# Mutations in a minibinder against serine acetyltransferase

The target is serine acetyltransferase, an enzyme of cysteine biosynthesis, here from a bacterium of the FCB group. The site consists mainly of loops and short strands near the C-terminus of the modelled chain, which may be one domain of the protein.

Target sequence: MIITKADLIEYLKADFGVQEMKYPLLSRLTLGENYAMFSYIKNLRYLEYYINKKQKLWDKVFYYYHLMKHRKKCLKYQINISPNTIGKGLLLMHPGFRRIGAYMKIGDYCTVLPMVLIGKKSPLSDTSCCVIGNHCYIGTGAIIMEPVTIGNNVIIAAGAVVTKDIPDNVVVAGNPAKVIKVLENVL

Starting design, 65 residues: DYEEISWRNRYVRENDKGNKIYASQYLYENKKGERIIWYSAFELDKDGDAKIIDPEKDVEKYFQQ

A model of the two together, with the target as the first chain:
């Protein structure tokens, strides 16, 4: 959670580091996709900071600036990430649909591909809970049906439909998603 | 304050149900360089369904070199 200026700097460093942009100034000047995704995340982190920090006189002005910028970027890129839901080192590859609601909790160093849908198993369910650990990769077109807890170091294959809790250190695929590989530290 | 710096995952054994047991070891480090080790485990059936379980009391023995 971003509360202090130091937290904000830590998150921004991690978010920039995972982008691995070779030519960041050129990418910025040419509206490169990698810079655009980082710019989305950067504004989201500032919005998180102004939501969570101890309020001072001008903080409402900065809050509304970053909120409106966030809303414009959400519409532009079709990415809807609620503040305070995803840890540092977030990698967004490509613009395109994602919706991350305020009740979700995603850890550090995760990658979220386009066309990821997270929603209730039933429209009549009153439970909204999605917890995803650290170092997870969420493949293109994955569907995650809450309530669900997903562990650390999980790879969710493209198009997977997750309906049950997933332990650490596995690859899951299919509909319903099943463990197809256990990740092992061989050598 | 702690960050994950490495992890290892090991097949342990097959249980009485015929399900495979896996254990995991995580190494975390804070900004002061202090380190902690955390363990987890899961049971995997033949169909690819997994169940999170508590690690064995002496689980560290599976991670000795």
């Amino acid at each position: 959670m971003i509360i202090t200026k130091a937290d904000l700097i830590e998150y921004l460093k991690a978010d920039f580091g995972v982008q691995e942009m070779k030519y960041p100034l050129l990418s910025r000047l040419t509206l490169g996709e990698n810079y655009a995704m980082f710019s989305y995340i950067k504004n989201l982190r500032y919005l998180e900071y102004y939501i969570n920090k101890k309020q001072k006189l001008w903080d409402k002005v900065f809050y509304y600036y970053h909120l409106m910028k966030h809303r414009k970027k959400c519409l532009k890129y079709q990415i809807n990430i609620s503040p305070n839901t995803i840890g540092k080192g977030l990698l967004l590859m490509h613009p395109g649909f994602r919706r991350i609601g305020a009740y979700m909790k995603i850890g550090d160093y995760c990658t979220v591909l386009p066309m990821v849908l997270i929603g209730k198993k039933s429209p009549l369910s009153d439970t909204s809970c999605c917890v995803i650990g650290n170092h997870c990769y969420i493949g293109t077109g994955a569907i995650i049906m809450e309530p669900v807890t997903i562990g650390n170091n999980v790879i969710i294959a493209a198009g997977a439909v997750v309906t049950k809790d997933i332990p650490d250190n596995v690859v899951v695929a299919g509909n319903p998603a099943k463990v197809i590989k256990v990740l092992e530290n061989v050598l | 304050d702690y960050e994950e710096i490495s992890w290892r995952n090991r097949y342990v054994r097959e249980n009485d149900k015929g399900n495979k047991i896996y254990a995991s070891q995580y190494l975390y480090e804070n900004k002061k360089g202090e380190r902690i080790i955390w363990y987890s485990a899961f049971e995997l059936d033949k169909d690819g369904d997994a169940k999170i379980i508590d690690p064995e009391k002496d689980v560290e023995k599976y991670f000795q070199q």

The binder presents four strands to the site. Binder Y22, F42, L44, A50 and I52 cover a nonpolar patch formed by target P167, V170, V179 and V182, while binder S24, Y26 and S40 form hydrogen bonds with the target's D168–N169 segment.

The structures are computed, and so is each verdict on whether binding rises, falls or holds; nothing is measured. Each round mutates the best design so far, called the template, and only a favored variant replaces it.

## Round 1: K31R

K31R sharply reduces predicted binding. In the template, K31 reaches from a binder loop to form a salt bridge with target E10. Arginine keeps the positive charge, yet the variant cannot be placed reliably on the target, so no contacts are available to explain the loss.

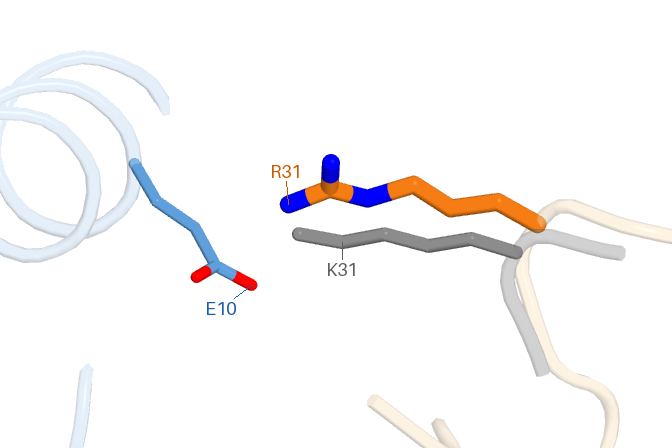
K31R overlaid on the template's pose, with the old side chain in gray, the new one in orange and target E10 in blue. Each close-up shows one of several predicted models, with close polar atoms joined by dashes; the text follows the consensus of the predictions, so the two can differ.

## Round 2: Y26L

The calculation disfavors Y26L. On binder strand 2, tyrosine lies against target D168 and hydrogen-bonds to both D168 and N169. Leucine has no side-chain group for those bonds, and the binder adopts a different pose in which L26 meets target A158. Losing the polar links may let the binder settle elsewhere.

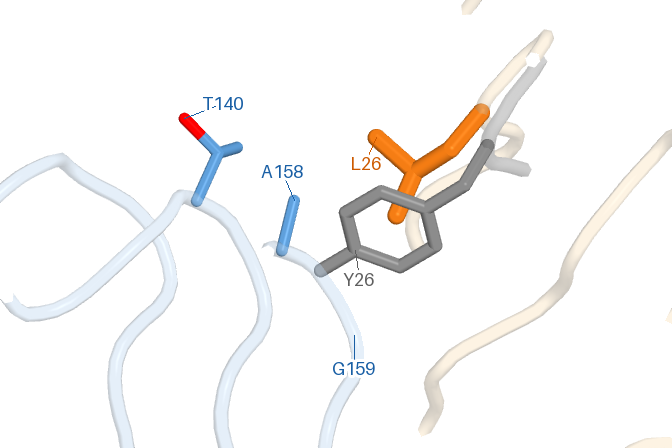
Y26L with target T140, A158 and G159, the old binder superimposed on the new pose.

## Round 3: Y26E

Y26E is predicted to destabilize the complex severely. The tyrosine that engages target D168 and N169 is removed again, and no dependable binding mode emerges. Repulsion between the new carboxylate and target D168 is a plausible cause.

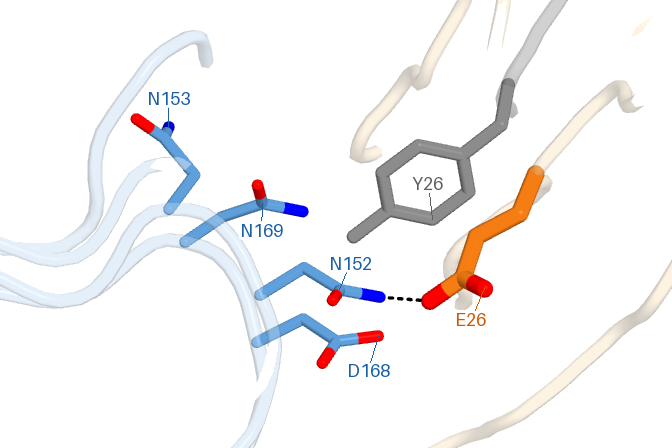
Y26E with target N152, N153, D168 and N169.

## Round 4: R10H

With R10H, predicted binding is greatly reduced. R10, on binder strand 1, has no persistent target contact in this template, and the histidine variant's placement is uncertain. Direct contacts do not account for the result.

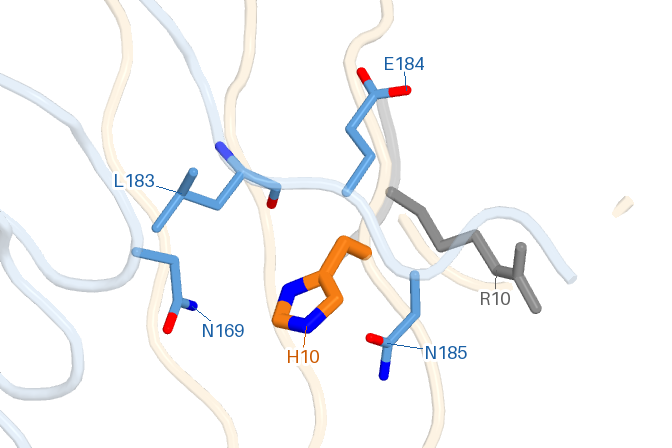
R10H placed on the template's pose, with target N169, L183, E184 and N185.

## Round 5: S24Q

S24Q reduces predicted binding. The serine on binder strand 2 hydrogen-bonds to target N169, whereas glutamine bonds to the backbone of target D168. Binder N9 gains contacts with target N169 and V182, but the links from binder K31 to target E10 and from binder S40 to target D168 disappear. The longer side chain may disturb a closely fitted polar network.

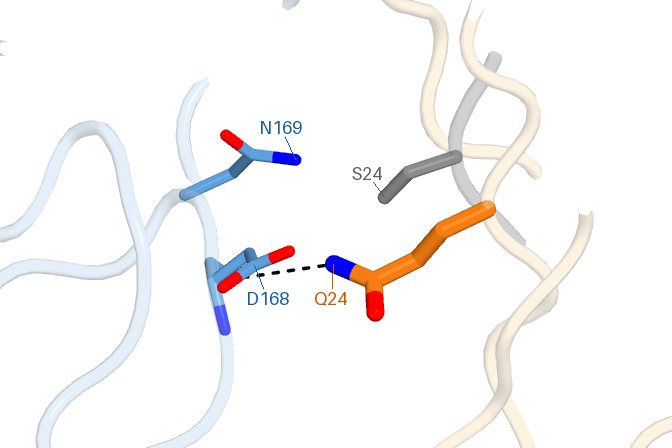
S24Q with target D168 and N169.

## Round 6: R8H

R8H is disfavored by the calculation. Arginine on binder strand 1 only grazes target N185, while histidine rests on target V186, and binder I52 gains contact with target D165. However, binder W7 loses its packing against target N153, and binder N9 and S24 lose their contacts with target N169. These losses appear to outweigh the new packing.

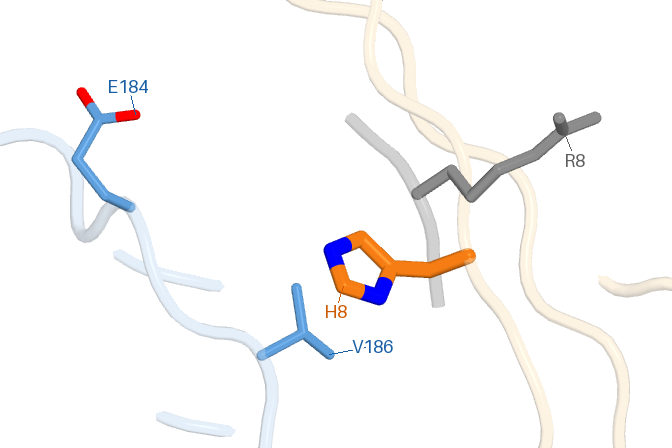
R8H with target E184 and V186, the old binder superimposed on the new pose.

## Round 7: Y22E

The calculation strongly disfavors Y22E. The tyrosine on binder strand 2 covers target V182, and with glutamate no reliable complex is obtained. A charged group is probably a poor substitute for an aromatic ring over this nonpolar residue. The starting design remains the template.

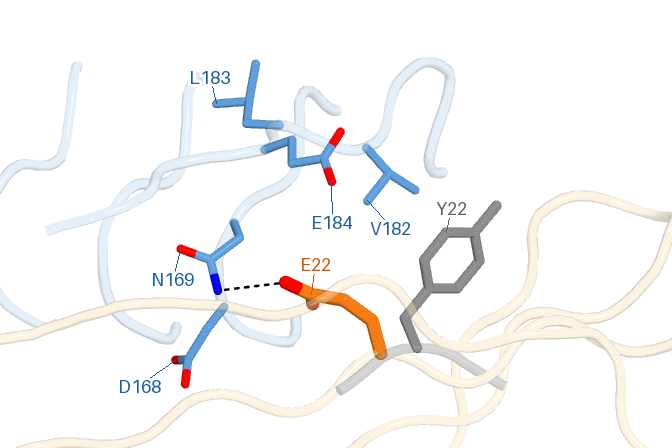
Y22E with target D168, N169, V182, L183 and E184.

## Round 8: E4M

E4M improves predicted binding. Glutamate on binder strand 1 makes only marginal contact with target N134, H135 and N153, whereas methionine packs against target H135 and N152. Its flexible, uncharged side chain can probably lie along this surface without the cost of stripping water from a carboxylate. M4 is carried forward.

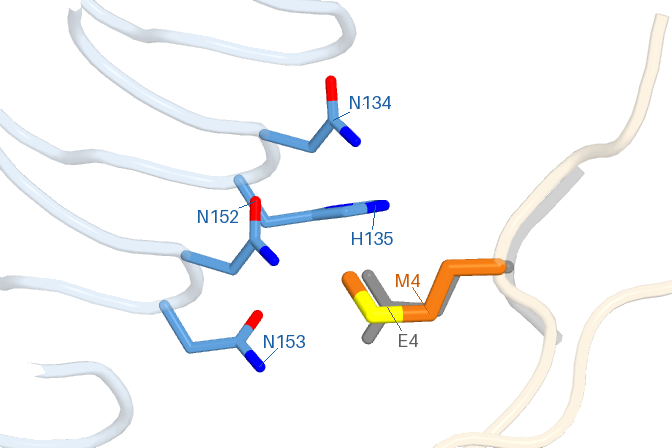
E4M with target N134, H135, N152 and N153.

## Round 9: Y26T, W38E and F42M

Together, Y26T, W38E and F42M are predicted to stabilize the complex. On binder strand 3, M42 preserves the phenylalanine's packing against target P167, V170 and V182, and position 38 has no lasting target contact before or after. Binder T26 gives up the hydrogen bonds to target D168 and N169 and only brushes N152. Binder Y28 gains a hydrogen bond to target N152, while binder D49 loses its packing against target K178.

Tyrosine at position 26 is thus replaceable in this combination, perhaps because the Y28 bond compensates. No single mutation can be credited, and all three enter the template.

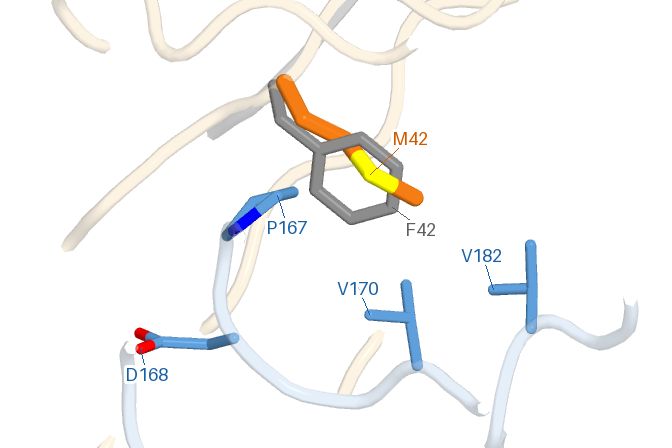
F42M with target P167, D168, V170 and V182.

## Round 10: E3F, Y28F and L44P

Combining E3F, Y28F and L44P greatly reduces predicted binding. In the template, binder E3 (strand 1) pairs with target K88, binder Y28 (strand 2) hydrogen-bonds to target N152, and binder L44 (strand 3) contacts target V179. The variant has no well-defined placement. The lost charge, the lost hydroxyl and proline's tendency to break strands could each contribute, and their effects cannot be separated.

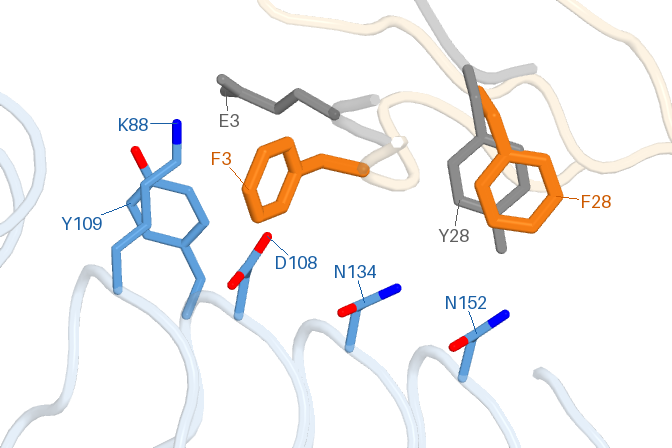
E3F and Y28F overlaid on the template's pose, with target K88, D108, Y109, N134 and N152.

## Round 11: R8K, Y22N and K31G

The variant carrying R8K, Y22N and K31G is disfavored by the calculation. Binder K8 packs against target N185, where arginine only skims N169 and V186. Binder N22 scarcely reaches target V182, and glycine removes the salt bridge to target E10. Binder N9 also trades its contacts with target N169 and L183 for a backbone hydrogen bond to N185. The losses at positions 22 and 31 are plausible causes, although neither is isolated.

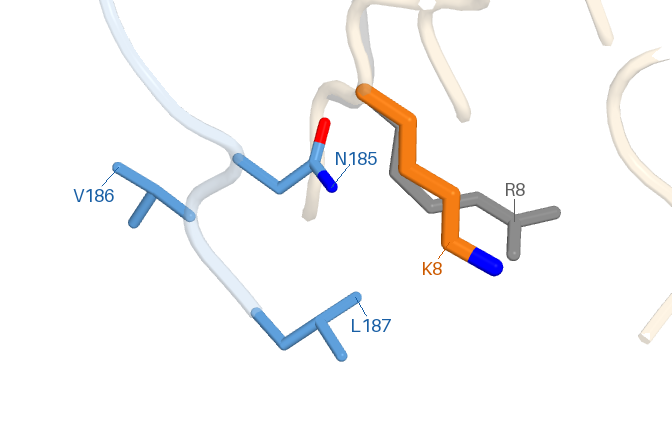
R8K with target N185, V186 and L187.

## Round 12: Y22V

Y22V is predicted to destabilize the complex. Valine is nonpolar but short, and it retains little of the tyrosine's contact with target V182. New contacts from binder W7 and N9 to target N169, and from N9 to target V182, do not make up the difference. Taken with the glutamate and asparagine variants, this suggests that the ring's reach and broad face matter.

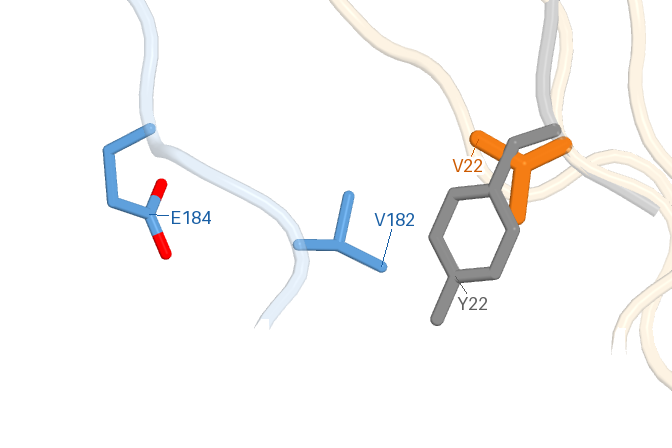
Y22V with target V182 and E184.

## Round 13: I5V, S40D and D47E

With I5V, S40D and D47E, predicted binding is sharply reduced. Binder positions 5 (strand 1) and 47 (a loop) stay in glancing contact with target L187 and K178, respectively. On strand 3, S40D replaces a hydrogen bond to target D168 with a nearby like charge. Binder S24 loses its bond to target N169, though binder D49 regains packing against target K178. Repulsion is the likeliest explanation, but S40D is not tested alone.

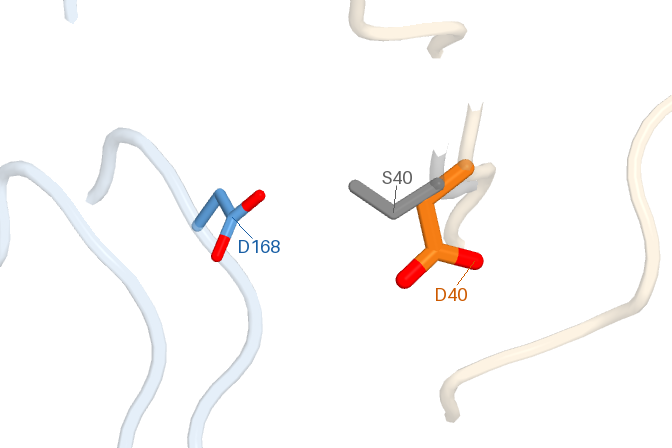
S40D with target D168.

## Round 14: S24H

S24H is strongly disfavored by the calculation. Like serine, histidine hydrogen-bonds to target N169, and it also presses against target D168. Binder N9 loses its packing with target N169, while binder D49 packs against target K178. The contacts do not explain so large a loss, although this and S24Q both suggest limited room at position 24.

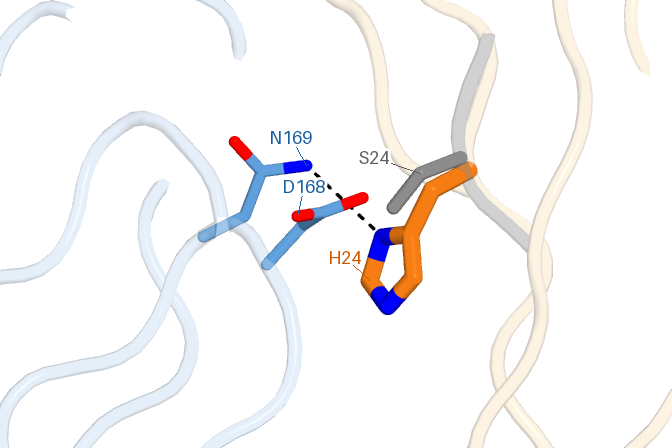
S24H with target D168 and N169.

## Round 15: M4L

M4L greatly reduces predicted binding. Methionine spans target N134, H135 and N152, whereas leucine reaches only H135. Both side chains are nonpolar, so methionine's advantage probably lies in its longer, unbranched shape.

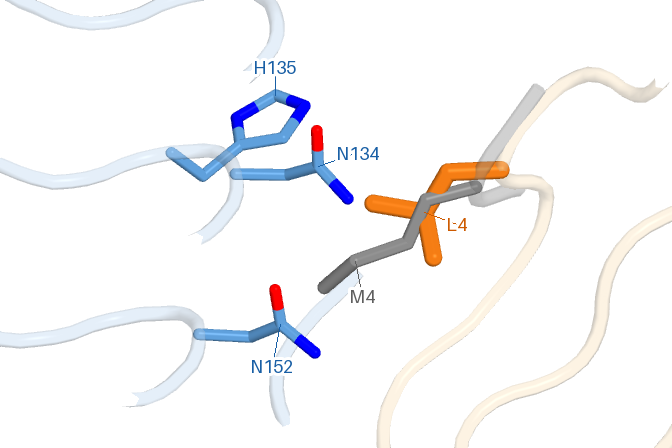
M4L with target N134, H135 and N152.

## Round 16: E3D

The calculation favors E3D. Aspartate keeps the salt bridge to target K88 but no longer packs against it, and it lies near the like charge of target D108 as well as that of E10. The shorter side chain may hold the salt bridge with less loss of flexibility, but the contacts offer no clear reason for the gain. D3 joins the template.

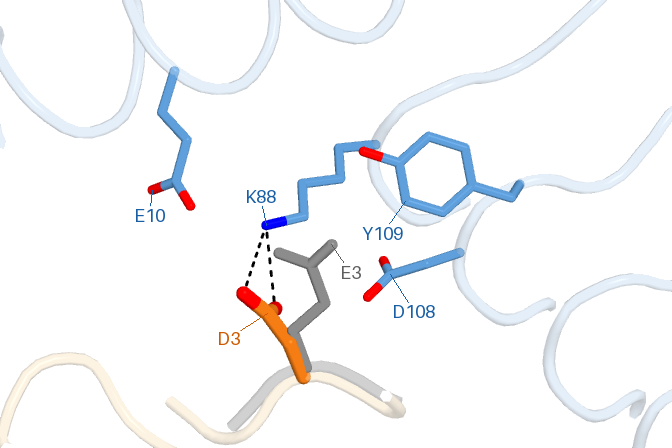
E3D with target E10, K88, D108 and Y109.

## Round 17: N9I, D49G and I52Y

N9I, D49G and I52Y together are predicted to destabilize the complex severely. On binder strand 1, isoleucine contacts target N169, V182 and E184 but lacks the asparagine's hydrogen bonds to L183 and N185. On strand 4, glycine removes the salt bridge to target K178, while Y52 keeps contact with target P167 and adds packing and hydrogen bonds to D168.

The pose shifts, and binder R10, S24 and Y28 lose their bonds to target N185, N169 and N152, respectively. The added contacts apparently cannot offset this wider disruption, which cannot be assigned to one mutation.

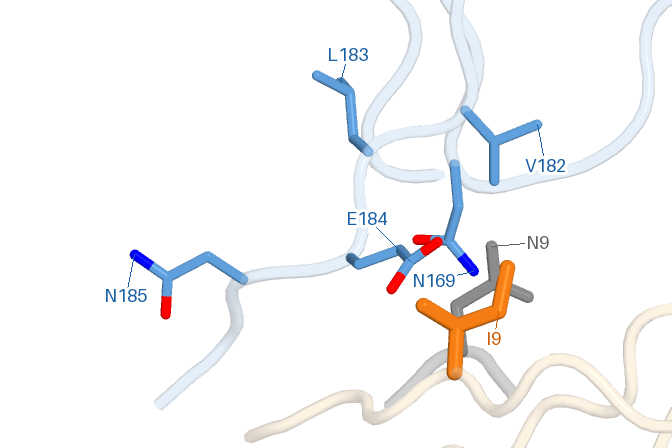
N9I with target N169, V182, L183, E184 and N185.

## The final design

The best design is the template from round 16, carrying E3D, E4M, Y26T, W38E and F42M. Its predicted binding is greatly improved over the start, and its interface is modelled with confidence.

Final sequence: DYDMISWRNRYVRENDKGNKIYASQTLYENKKGERIIEYSAMELDKDGDAKIIDPEKDVEKYFQQ

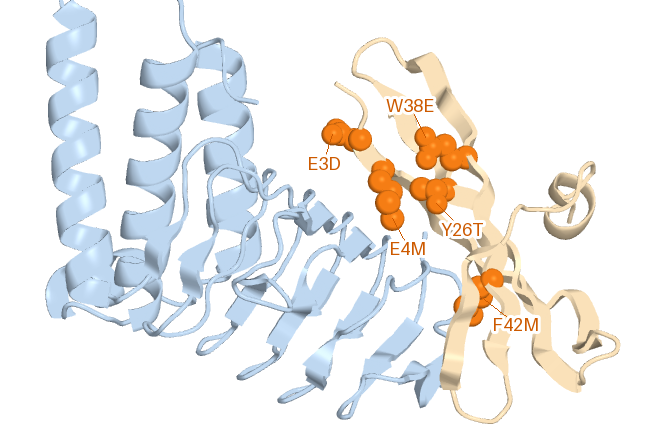
The final complex, with the target in pale blue, the binder in pale orange and side chains that differ from the start as orange spheres.

## What the target wants from a binder

The predictions favor nonpolar cover over target P167, V170, V179 and V182, supplied by binder Y22, M42, L44, A50 and I52. Tyrosine fares best at position 22, and methionine and phenylalanine make the same contacts at 42. At position 4, methionine is preferred to glutamate or leucine against target N134, H135 and N152. Binder W7 and G48, which are never varied, add backbone hydrogen bonds to target V186 and V179.

Beside target D168 and N169, the favored designs keep small, neutral serines at binder positions 24 and 40. They also retain hydrogen bonds from binder N9 and R10 to the target's C-terminal tail, and from binder Y28 to target N152. Salt bridges join binder D3, K31 and D49 to target K88, E10 and K178, with aspartate preferred to glutamate at 3 and lysine to arginine at 31.

The calculations argue against acidic residues at binder positions 22 and 26, larger side chains at 24, and histidine at 8 or 10. Aspartate at 40 and proline at 44 also look unfavorable, although that evidence comes only from combined mutations.